The target was the plasmid stabilization protein from Flavobacteriales.

Target sequence: MQIIWSDFAINNLKEIFNYYKTNVSLKIAHAIRKQILEATKQLQRFPESGSPEFYLEELQLNHRYLVINNYKIIYRISENKILINDVFDVRQSPNKMINKRTK

Starting antibody Fv, numbered sequentially along each chain (H: marks heavy-chain residues, L: light-chain residues, and target residues have no prefix): VH: QVQLVQSGAEVKKPGASVKVSCKASGYSFTYYAHSWVRQAPGQGLEWMGWIYLYYDKTSYNQKLQGRVTMTTDTSTSTAYMELRSLRSDDTAVYYCARANRYSILLLEYWGQGTLVTVSS VL: DIVMTQSPDSLAVSLGERATINCKSSQSLFRSGNNDNFLTWYQQKPGQPPKLLIYWASTRASGVPDRFSGSGSGTDFTLTISSLQAEDVAVYYCQSTLRTPPTFGQGTKLEIK

This is the structural model for those sequences.
């Protein structure tokens, strides 16, 4: 099953990487990115292993999510493809569903 | 910076159509739903529908009886709302709004509004 | 459709005092899958578009002063302004965001006494 990333999710993953590169280390930045990418590859074998995303229910597109460490990955299954919609840090204060890293 | 800039005021006769534009900037236009909401003079707010380009979906308020069509132009990041078979009670300020990314009925940013006057 | 009813229709409050606006829905706005209430508050100042104030009943939108707070659950919700300022003169709307159509209350006009 093919994995397709939205440009939005790609950009969010890049922001996560750059945050750790700048504020922690390049080694940690690579490790975090690798964990997120490996989690999405796991969906190729177990596409329904994530939980239903009820916040997106109005779209009626059966969105699901995975949580890896502090990161939430929003995806859906469509036409035998896995579509990655978003990746973000769940530790963000009250705006958990829509996030823009503030620092 | 998120901005929604709408087309100017219009005066129409009953039975005509109007098409209002909403040019978006400062965000990834494709990845947000856009709603249209109208407000008759001195009245409250009425949701008209939303369009979500990334998912290729629309949803319309059934009370508008199929008179509304929402479209987008991705090359200009512009949303459009067309209201057909205009009546005098369609006189209102028409707003476009960008939805929250996940709660698509939650309207985070609003355009300045477009007054449409329908009079004979 | 979910009917949203606000009270009062208008109120006048002295500067620095507490203002309270109530919103009642005809159906519960609580969704157990999310454990959230899908109730939103908007502020509309004269001549301006509405501005998002509170979402999910109690979460302040970015840039909204902490004198604004929301509370309530199910069918009964409250917007509170703890210390009214002159710039808070506006019409306030509650809105159901539970499902389509997202319906608005009739609005509450807030004035300086």
């Amino acid at each position: 099953m093919q994995i397709i990333w939205s440009d939005f999710a790609i950009n969010n993953l890049k922001e996560i990487f750059n945050y750790y590169k700048t504020n922690v280390s390049l080694k940690i930045a690579h490790a975090i990115r690798k964990q997120i990418l490996e989690a999405t590859k796991q969906l190729q074998r177990f596409p329904e292993s994530g939980s239903p995303e009820f916040y997106l229910e109005e779209l009626q597109l059966n969105h699901r999510y995975l949580v890896i460490n502090n990161y939430k990955i929003i995806y859906r299954i469509s036409e035998n493809k896995i579509l990655i919609n978003d990746v973000f840090d769940v530790r963000q204060s009250p705006n958990k569903m829509i996030n823009k890293r503030t620092k | 910076q998120v901005q929604l800039v709408q087309s100017g005021a219009e005066v129409k006769k009953p039975g005509a159509s109007v098409k209002v534009s909403c040019k978006a900037s400062g965000y990834s236009f494709t990845y947000y739903a856009h709603s249209w909401v109208r407000q008759a003079p001195g009245q409250g707010l009425e949701w008209m529908g939303w369009i979500y380009l990334y998912y290729d979906k629309t949803s319309y308020n059934q009370k508008l009886q199929g008179r509304v069509t929402m479209t987008t132009d991705t090359s200009t990041s512009t949303a459009y709302m067309e209201l057909r078979s205009l009546r005098s009670d369609d006189t209102a300020v028409y707003y476009c709004a960008r939805a929250n990314r996940y709660s698509i009925l939650l309207l985070e940013y609003w355009g300045q509004g477009t007054l449409v006057t329908v009079s004979s | 459709d979910i009917v949203m009813t606000q009270s009062p229709d208008s109120l006048a409050v002295s500067l620095g005092e507490r203002a309270t606006i109530n919103c009642k829905s005809s159906q519960s706005l609580f969704r157990s899958g999310n454990n959230d209430n899908f109730l939103t508050w908007y502020q509309q100042k004269p001549g301006q578009p509405p501005k998002l104030l509170i979402y999910w009943a109690s979460t302040r939108a970015s840039g909204v002063p902490d004198r604004f707070s929301g509370s309530g659950s199910g069918t009964d919700f409250t917007l509170t302004i703890s210390s009214l300022q002159a710039e808070d003169v506006a019409v306030y709307y509650c809105q159901s965001t539970l499902r389509t159509p997202p319906t608005f209350g009739q609005g509450t006009k807030l004035e300086i006494k």

All structures and outcomes here were computed, and none was measured by experiment.

The first candidate put leucine in place of H:Tyr31 and phenylalanine in place of H:Tyr102: a worse binder, by prediction. In CDR-H1, the leucine kept Phe8 but lost Ser6 and a hydrogen bond to the Asp7 backbone. In CDR-H3, the phenylalanine still lay against Phe88 but, lacking a hydroxyl, could not bond to Asp86. Either loss may have mattered, and the starting sequence remained the working design.

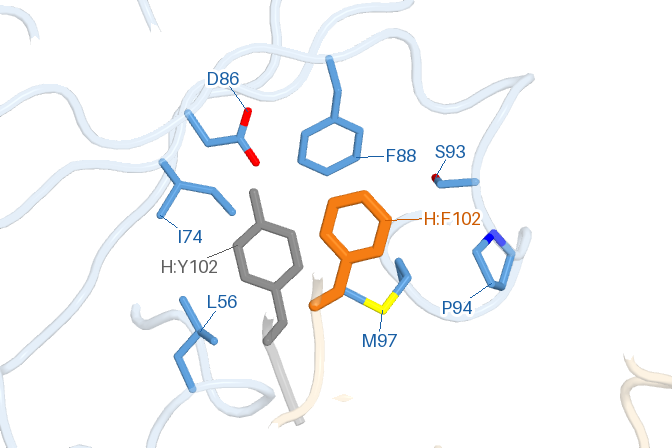
Phenylalanine (orange) in place of H:Tyr102 (gray), with target residues in blue, including Ile74, Asp86 and Phe88. Throughout, dashed lines are the polar contacts of just the one model drawn; the text goes by what most predictions agree on, which may be fewer bonds.

Under arginine in place of H:Ser28 and phenylalanine in place of L:Arg99, the modelled interface became weaker. The small CDR-H1 serine had rested against Phe8 on a target helix, whereas the long, charged arginine only grazed Asn11. Position L:99, in CDR-L3, hardly reached Glu58 with either side chain, so the disturbance around CDR-H1 seemed the likelier cause.

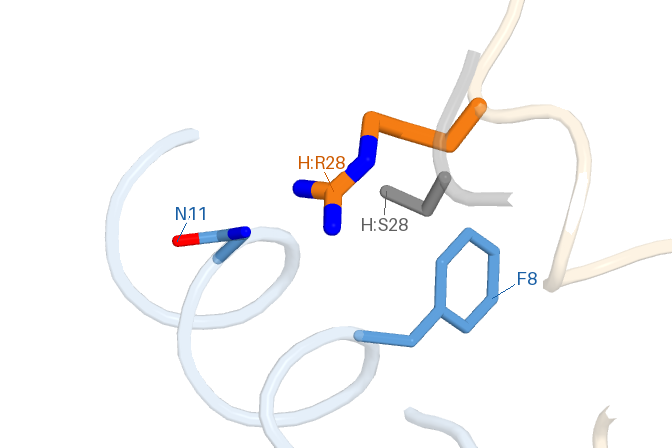
Arginine in place of H:Ser28, with target Phe8 and Asn11.

Once proline stood in place of H:Ile104 and glutamate in place of L:Asp36, predicted affinity was higher. The proline kept contact with Leu59 while giving up Glu58, and may have stiffened CDR-H3. The glutamate, in CDR-L1, preserved the packing and hydrogen bond with Tyr55 using a longer side chain. Nearby, L:Arg31 gained contact with Phe54, although hydrogen bonds to Asp7 and Glu58 disappeared elsewhere. The contacts did not clearly explain the gain, and both edits entered the working design.

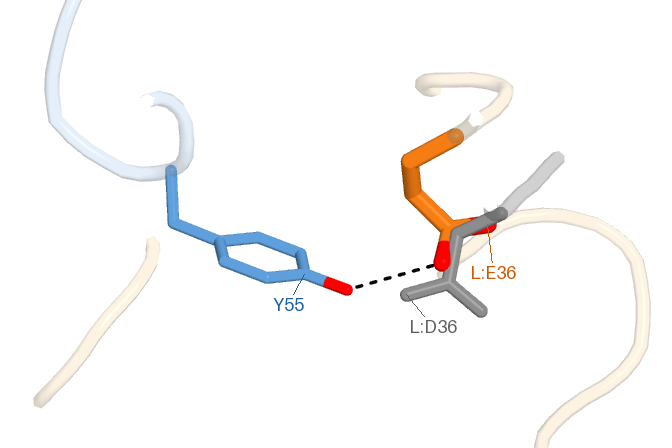
Glutamate in place of L:Asp36, with target Tyr55.

The next candidate carried methionine in place of H:Asn100, arginine in place of H:Tyr102 and proline in place of L:Asn34, and the result was a loss of computed binding relative to the working design. The tyrosine had covered Ile74, Phe88 and Asn95. Arginine kept only Phe88 and lay against Lys103, plausibly a poor neighbour for another positive charge. Position H:100 made no lasting contact, and L:34, in CDR-L1, still met Phe54 and Tyr55. The binder also shifted, drawing H:Ser28 and H:Tyr32 off Phe8.

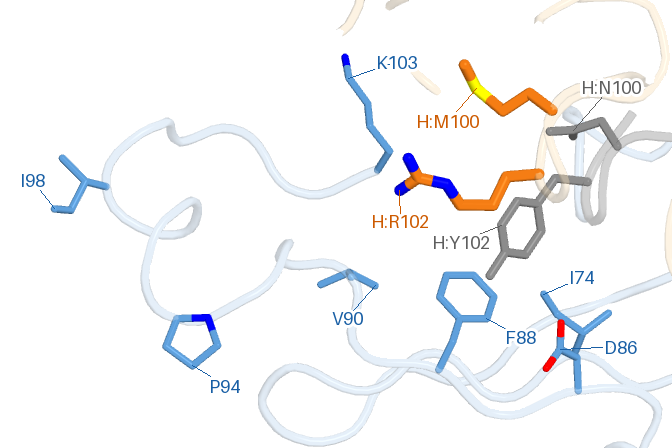
Arginine in place of H:Tyr102 and methionine in place of H:Asn100, with target Ile74, Asp86, Phe88 and Lys103.

When phenylalanine was put in place of H:Tyr102, leucine in place of L:Asn34 and asparagine in place of L:Arg60, predicted recognition deteriorated. The phenylalanine sat among the hydrophobic Ile74, Phe88, Met97 and Ile98, the leucine retained Phe54 and Tyr55, and L:60, in CDR-L2, stayed out of contact. L:Arg31 lost its packing against Phe54, but otherwise the contacts offered little explanation.

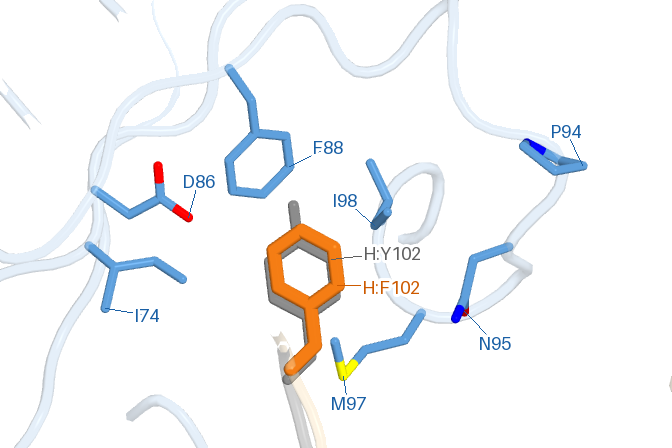
Phenylalanine in place of H:Tyr102, with target Ile74, Phe88, Met97 and Ile98.

With threonine in place of H:Tyr54, histidine in place of H:Leu105 and isoleucine in place of H:Tyr109, the antibody was predicted to be a far looser partner. H:Tyr54, in CDR-H2, had touched Ser6. In CDR-H3, H:Leu105 had leaned on Glu58, while H:Tyr109 had no regular partner. The variant could not be placed reliably on the target, so the responsible edit remained unknown.

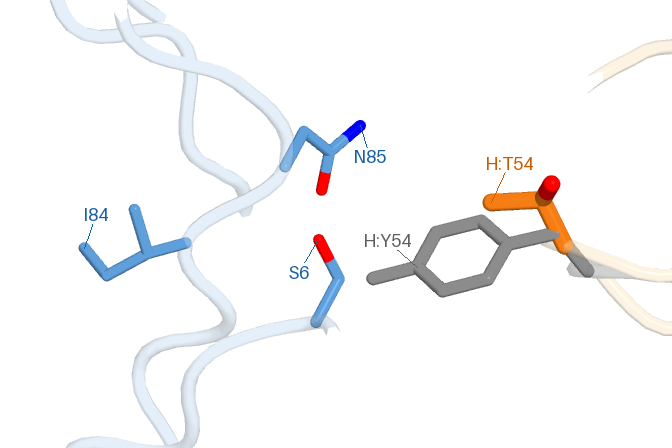
Threonine in place of H:Tyr54, laid onto the working design's pose, with target Ser6, Ile84 and Asn85.

Another candidate put proline in place of H:Ser28, glutamate in place of H:Tyr54 and leucine in place of L:Pro102: a better binder, as modelled. The compact, nonpolar proline stayed against the Phe8 ring. The glutamate left Ser6 and only brushed Asn85, and L:102, in CDR-L3, had no persistent contact before or after. The gains appeared elsewhere: H:Tyr55 packed against Asn85, H:Arg101 bonded to that residue's backbone, and H:Pro104 reached Leu56. Removing a bulky ring may have let the loops settle closer, although no edit was tested alone. All three joined the working design.

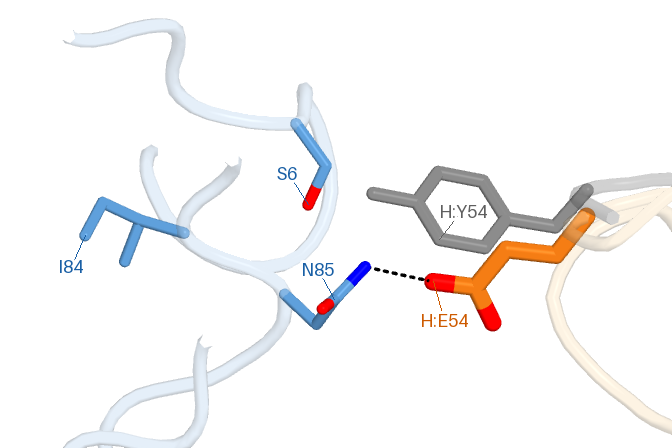
Glutamate in place of H:Tyr54, with target Ser6, Ile84 and Asn85.

Under alanine in place of H:Leu53 and leucine in place of H:Tyr102, the computed interface weakened. Position H:53, in CDR-H2, had no steady hold on the target either way. In the working design, H:Tyr102 lay across the strand residues Ile74, Asp86 and Phe88 and hydrogen-bonded to Asp86. Leucine kept Phe88 and turned toward Pro94 and Met97, without that bond. This suggested that hydrophobicity alone was insufficient at a site with both greasy and charged parts.

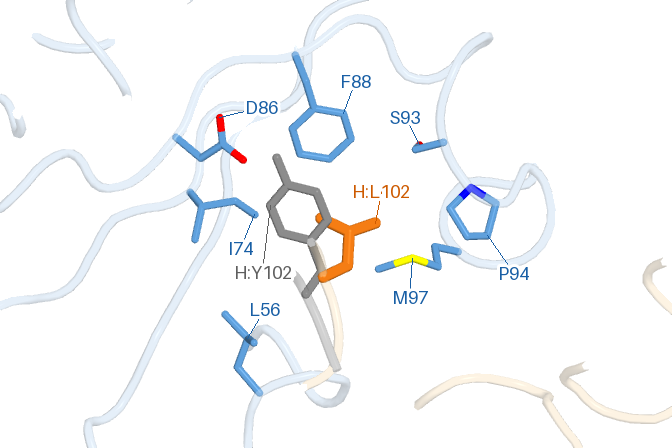
Leucine in place of H:Tyr102, with target Ile74, Asp86, Phe88, Pro94 and Met97.

Once arginine stood in place of H:Tyr55 and threonine in place of H:Ser103, expected affinity was much lower, and no dependable pose emerged. The CDR-H2 tyrosine had nestled among Leu59, Leu61, His63, Arg76 and Asn85, hydrogen-bonding to His63 and Asn85. Arginine there would bring like charge toward Arg76, a plausible liability. H:Ser103, in CDR-H3, had only skimmed Tyr55 and Leu56, but its edit could not be excluded as a cause.

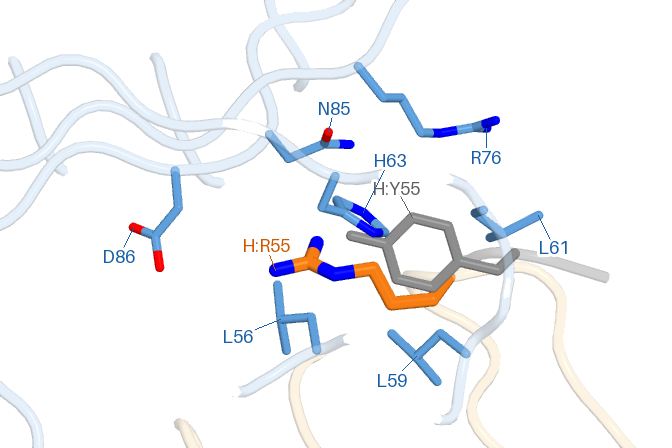
Arginine in place of H:Tyr55, with target Leu59, Leu61, His63, Arg76 and Asn85.

Binding was then examined with asparagine in place of H:Tyr55, glycine in place of L:Arg31 and valine in place of L:Gly33, and the prediction was a large loss. Again there was no trustworthy pose. Asparagine can form hydrogen bonds but is probably too short to fill the tyrosine's site. In CDR-L1, glycine removed the side chain that had packed against Phe54, bonded to its backbone and formed a salt bridge with Glu57. L:Gly33 had scarcely touched Phe54. Two well-connected side chains went at once, so their effects could not be separated.

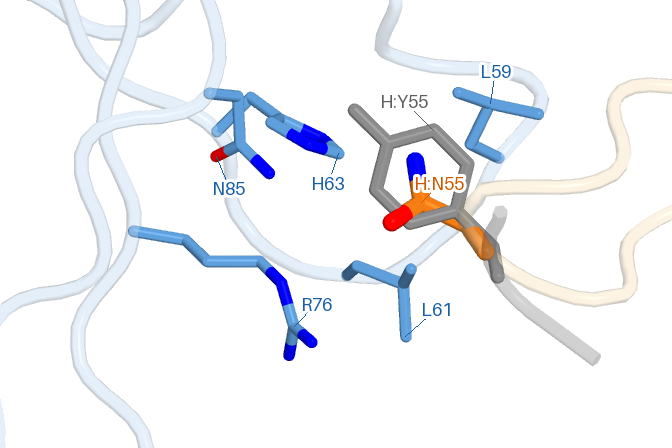
Asparagine in place of H:Tyr55, with target Leu59, Leu61, His63, Arg76 and Asn85.

When glycine was put in place of H:Glu54 and asparagine in place of H:Lys57, modelled recognition declined. The glycine backbone gained a hydrogen bond to Asn85. However, the CDR-H2 lysine had stretched along Leu61 to bond with the Leu59 backbone, and the shorter asparagine merely touched Leu59. H:Tyr55 also lost Leu61, and H:Pro28 and H:Tyr32 left Phe8. The new contacts apparently did not repay these losses.

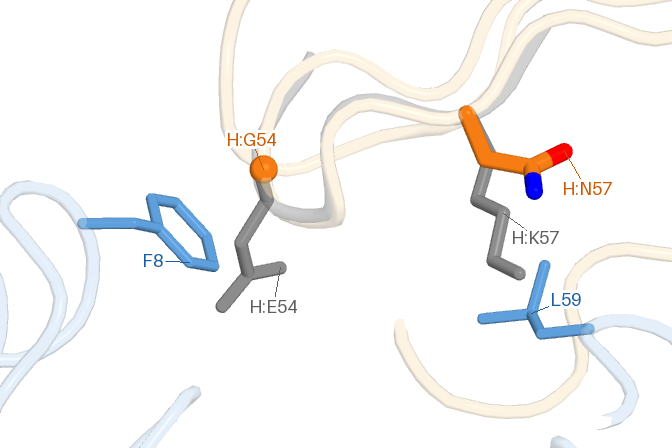
Asparagine in place of H:Lys57 and glycine in place of H:Glu54, with the earlier binder laid onto the new pose, beside target Phe8 and Leu59.

With aspartate in place of H:Tyr32 and tryptophan in place of L:Gly33, the target was expected to find the antibody a far looser partner. The CDR-H1 tyrosine had packed against Phe8, whereas the short, charged aspartate held no contact. The tryptophan did pack against Phe54 and Tyr55, but H:Pro28 lost Phe8, H:Pro104 lost Leu59, and H:Tyr55 lost its bond to Asn85. Either the missing ring or the added bulk could have unsettled the heavy chain.

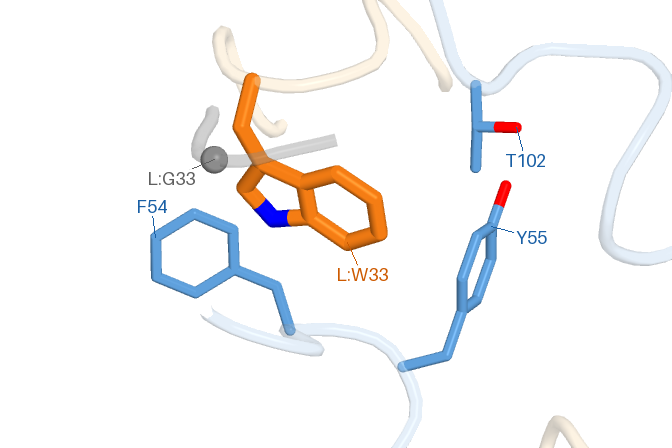
Tryptophan in place of L:Gly33, with target Phe54, Tyr55 and Thr102.

A further candidate put tryptophan in place of H:Tyr31 and glutamate in place of H:Tyr55: a much worse predicted binder. Locally, both looked reasonable. The tryptophan added Asp7 and Asn11 to the Phe8 contact, while the glutamate kept the bonds to His63 and Asn85 and formed a salt bridge with Arg76. Yet packing against Leu61 vanished and the pose moved, bringing H:Glu54 near the like-charged Asp7. H:Pro28 and H:Tyr32 came off Phe8, and the H:Arg101 salt bridge to Asp86 broke. Polar bonds alone seemed unable to replace the ring at H:55, though the tryptophan may have shared the blame.

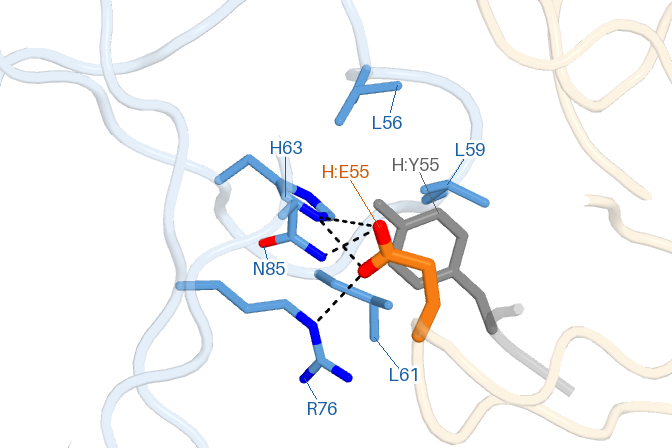
Glutamate in place of H:Tyr55, with target Leu59, Leu61, His63, Arg76 and Asn85.

Under aspartate in place of H:Pro104 and serine in place of L:Asn34, the predicted interface became far weaker, with no credible pose. The proline had lain against Leu56 and Leu59, and the asparagine against Phe54. An acid facing two leucines, close to Glu57 and Glu58, was the more likely problem on chemical grounds.

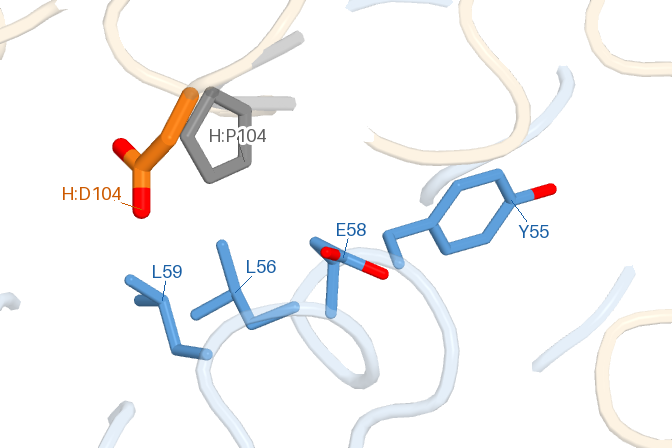
Aspartate in place of H:Pro104, with target Tyr55, Leu56, Glu58 and Leu59.

Once isoleucine stood in place of H:Arg101 and threonine in place of H:Ser103, computed affinity was far lower. The CDR-H3 arginine had packed against Phe8, bonded to the Asn85 backbone and paired with Asp86. Isoleucine kept Phe8 and touched the target's own Arg101, but could supply neither polar link. The threonine remained marginal beside Tyr55. The binder shifted, separating L:Glu36 from Tyr55 and H:Tyr32 from Phe8. The lost polar anchor was a plausible cause, although both candidates containing H:Thr103 had fared badly.

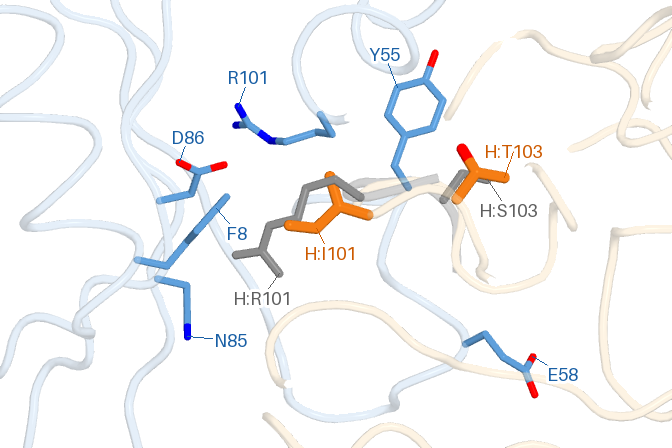
Isoleucine in place of H:Arg101 and threonine in place of H:Ser103, with target Phe8, Tyr55, Asn85 and Asp86.

The best design overall was therefore the seventh candidate, which carried H:Pro28, H:Glu54, H:Pro104, L:Glu36 and L:Leu102. It was predicted to bind far better than the start, with moderate confidence in its modelled interface.

Final sequence: VH: QVQLVQSGAEVKKPGASVKVSCKASGYPFTYYAHSWVRQAPGQGLEWMGWIYLEYDKTSYNQKLQGRVTMTTDTSTSTAYMELRSLRSDDTAVYYCARANRYSPLLLEYWGQGTLVTVSS VL: DIVMTQSPDSLAVSLGERATINCKSSQSLFRSGNNENFLTWYQQKPGQPPKLLIYWASTRASGVPDRFSGSGSGTDFTLTISSLQAEDVAVYYCQSTLRTPLTFGQGTKLEIK

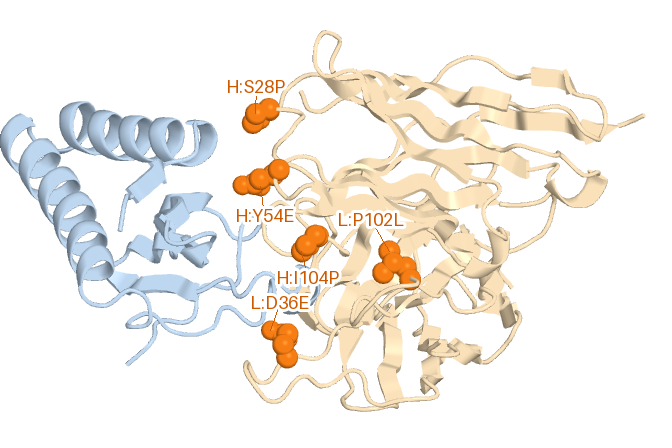
The final complex, with the target pale blue, the binder pale orange and side chains that differ from the start as orange spheres.

Because every candidate combined edits, the preferences at single positions remained inferences. In the heavy chain, the predictions favored tyrosine at H:55, offering a ring to Leu59 and Leu61 and hydrogen bonds to His63 and Asn85, with the long H:Lys57 alongside. They favored arginine at H:101 and tyrosine at H:102, which both combined packing with a polar link to Asp86. Phe8 was best covered by proline at H:28 and tyrosines at H:31 and H:32, and Leu56 and Leu59 by the compact, nonpolar H:Pro104. In the light chain, they favored arginine at L:31 for Phe54 and Glu57, and an acid at L:36 bonding to Tyr55, which L:Phe38 and L:Trp56 also flanked.

The predictions disfavored candidates that replaced H:Tyr55 or H:Tyr102, removed the positive charge at H:57, H:101 or L:31, put aspartate at H:32 or H:104, or enlarged L:Gly33 or H:Ser103. Above all, they favored keeping the hold on Phe8, the Leu59 patch, Asp86 and Tyr55 together, over new local contacts gained at the expense of any of these.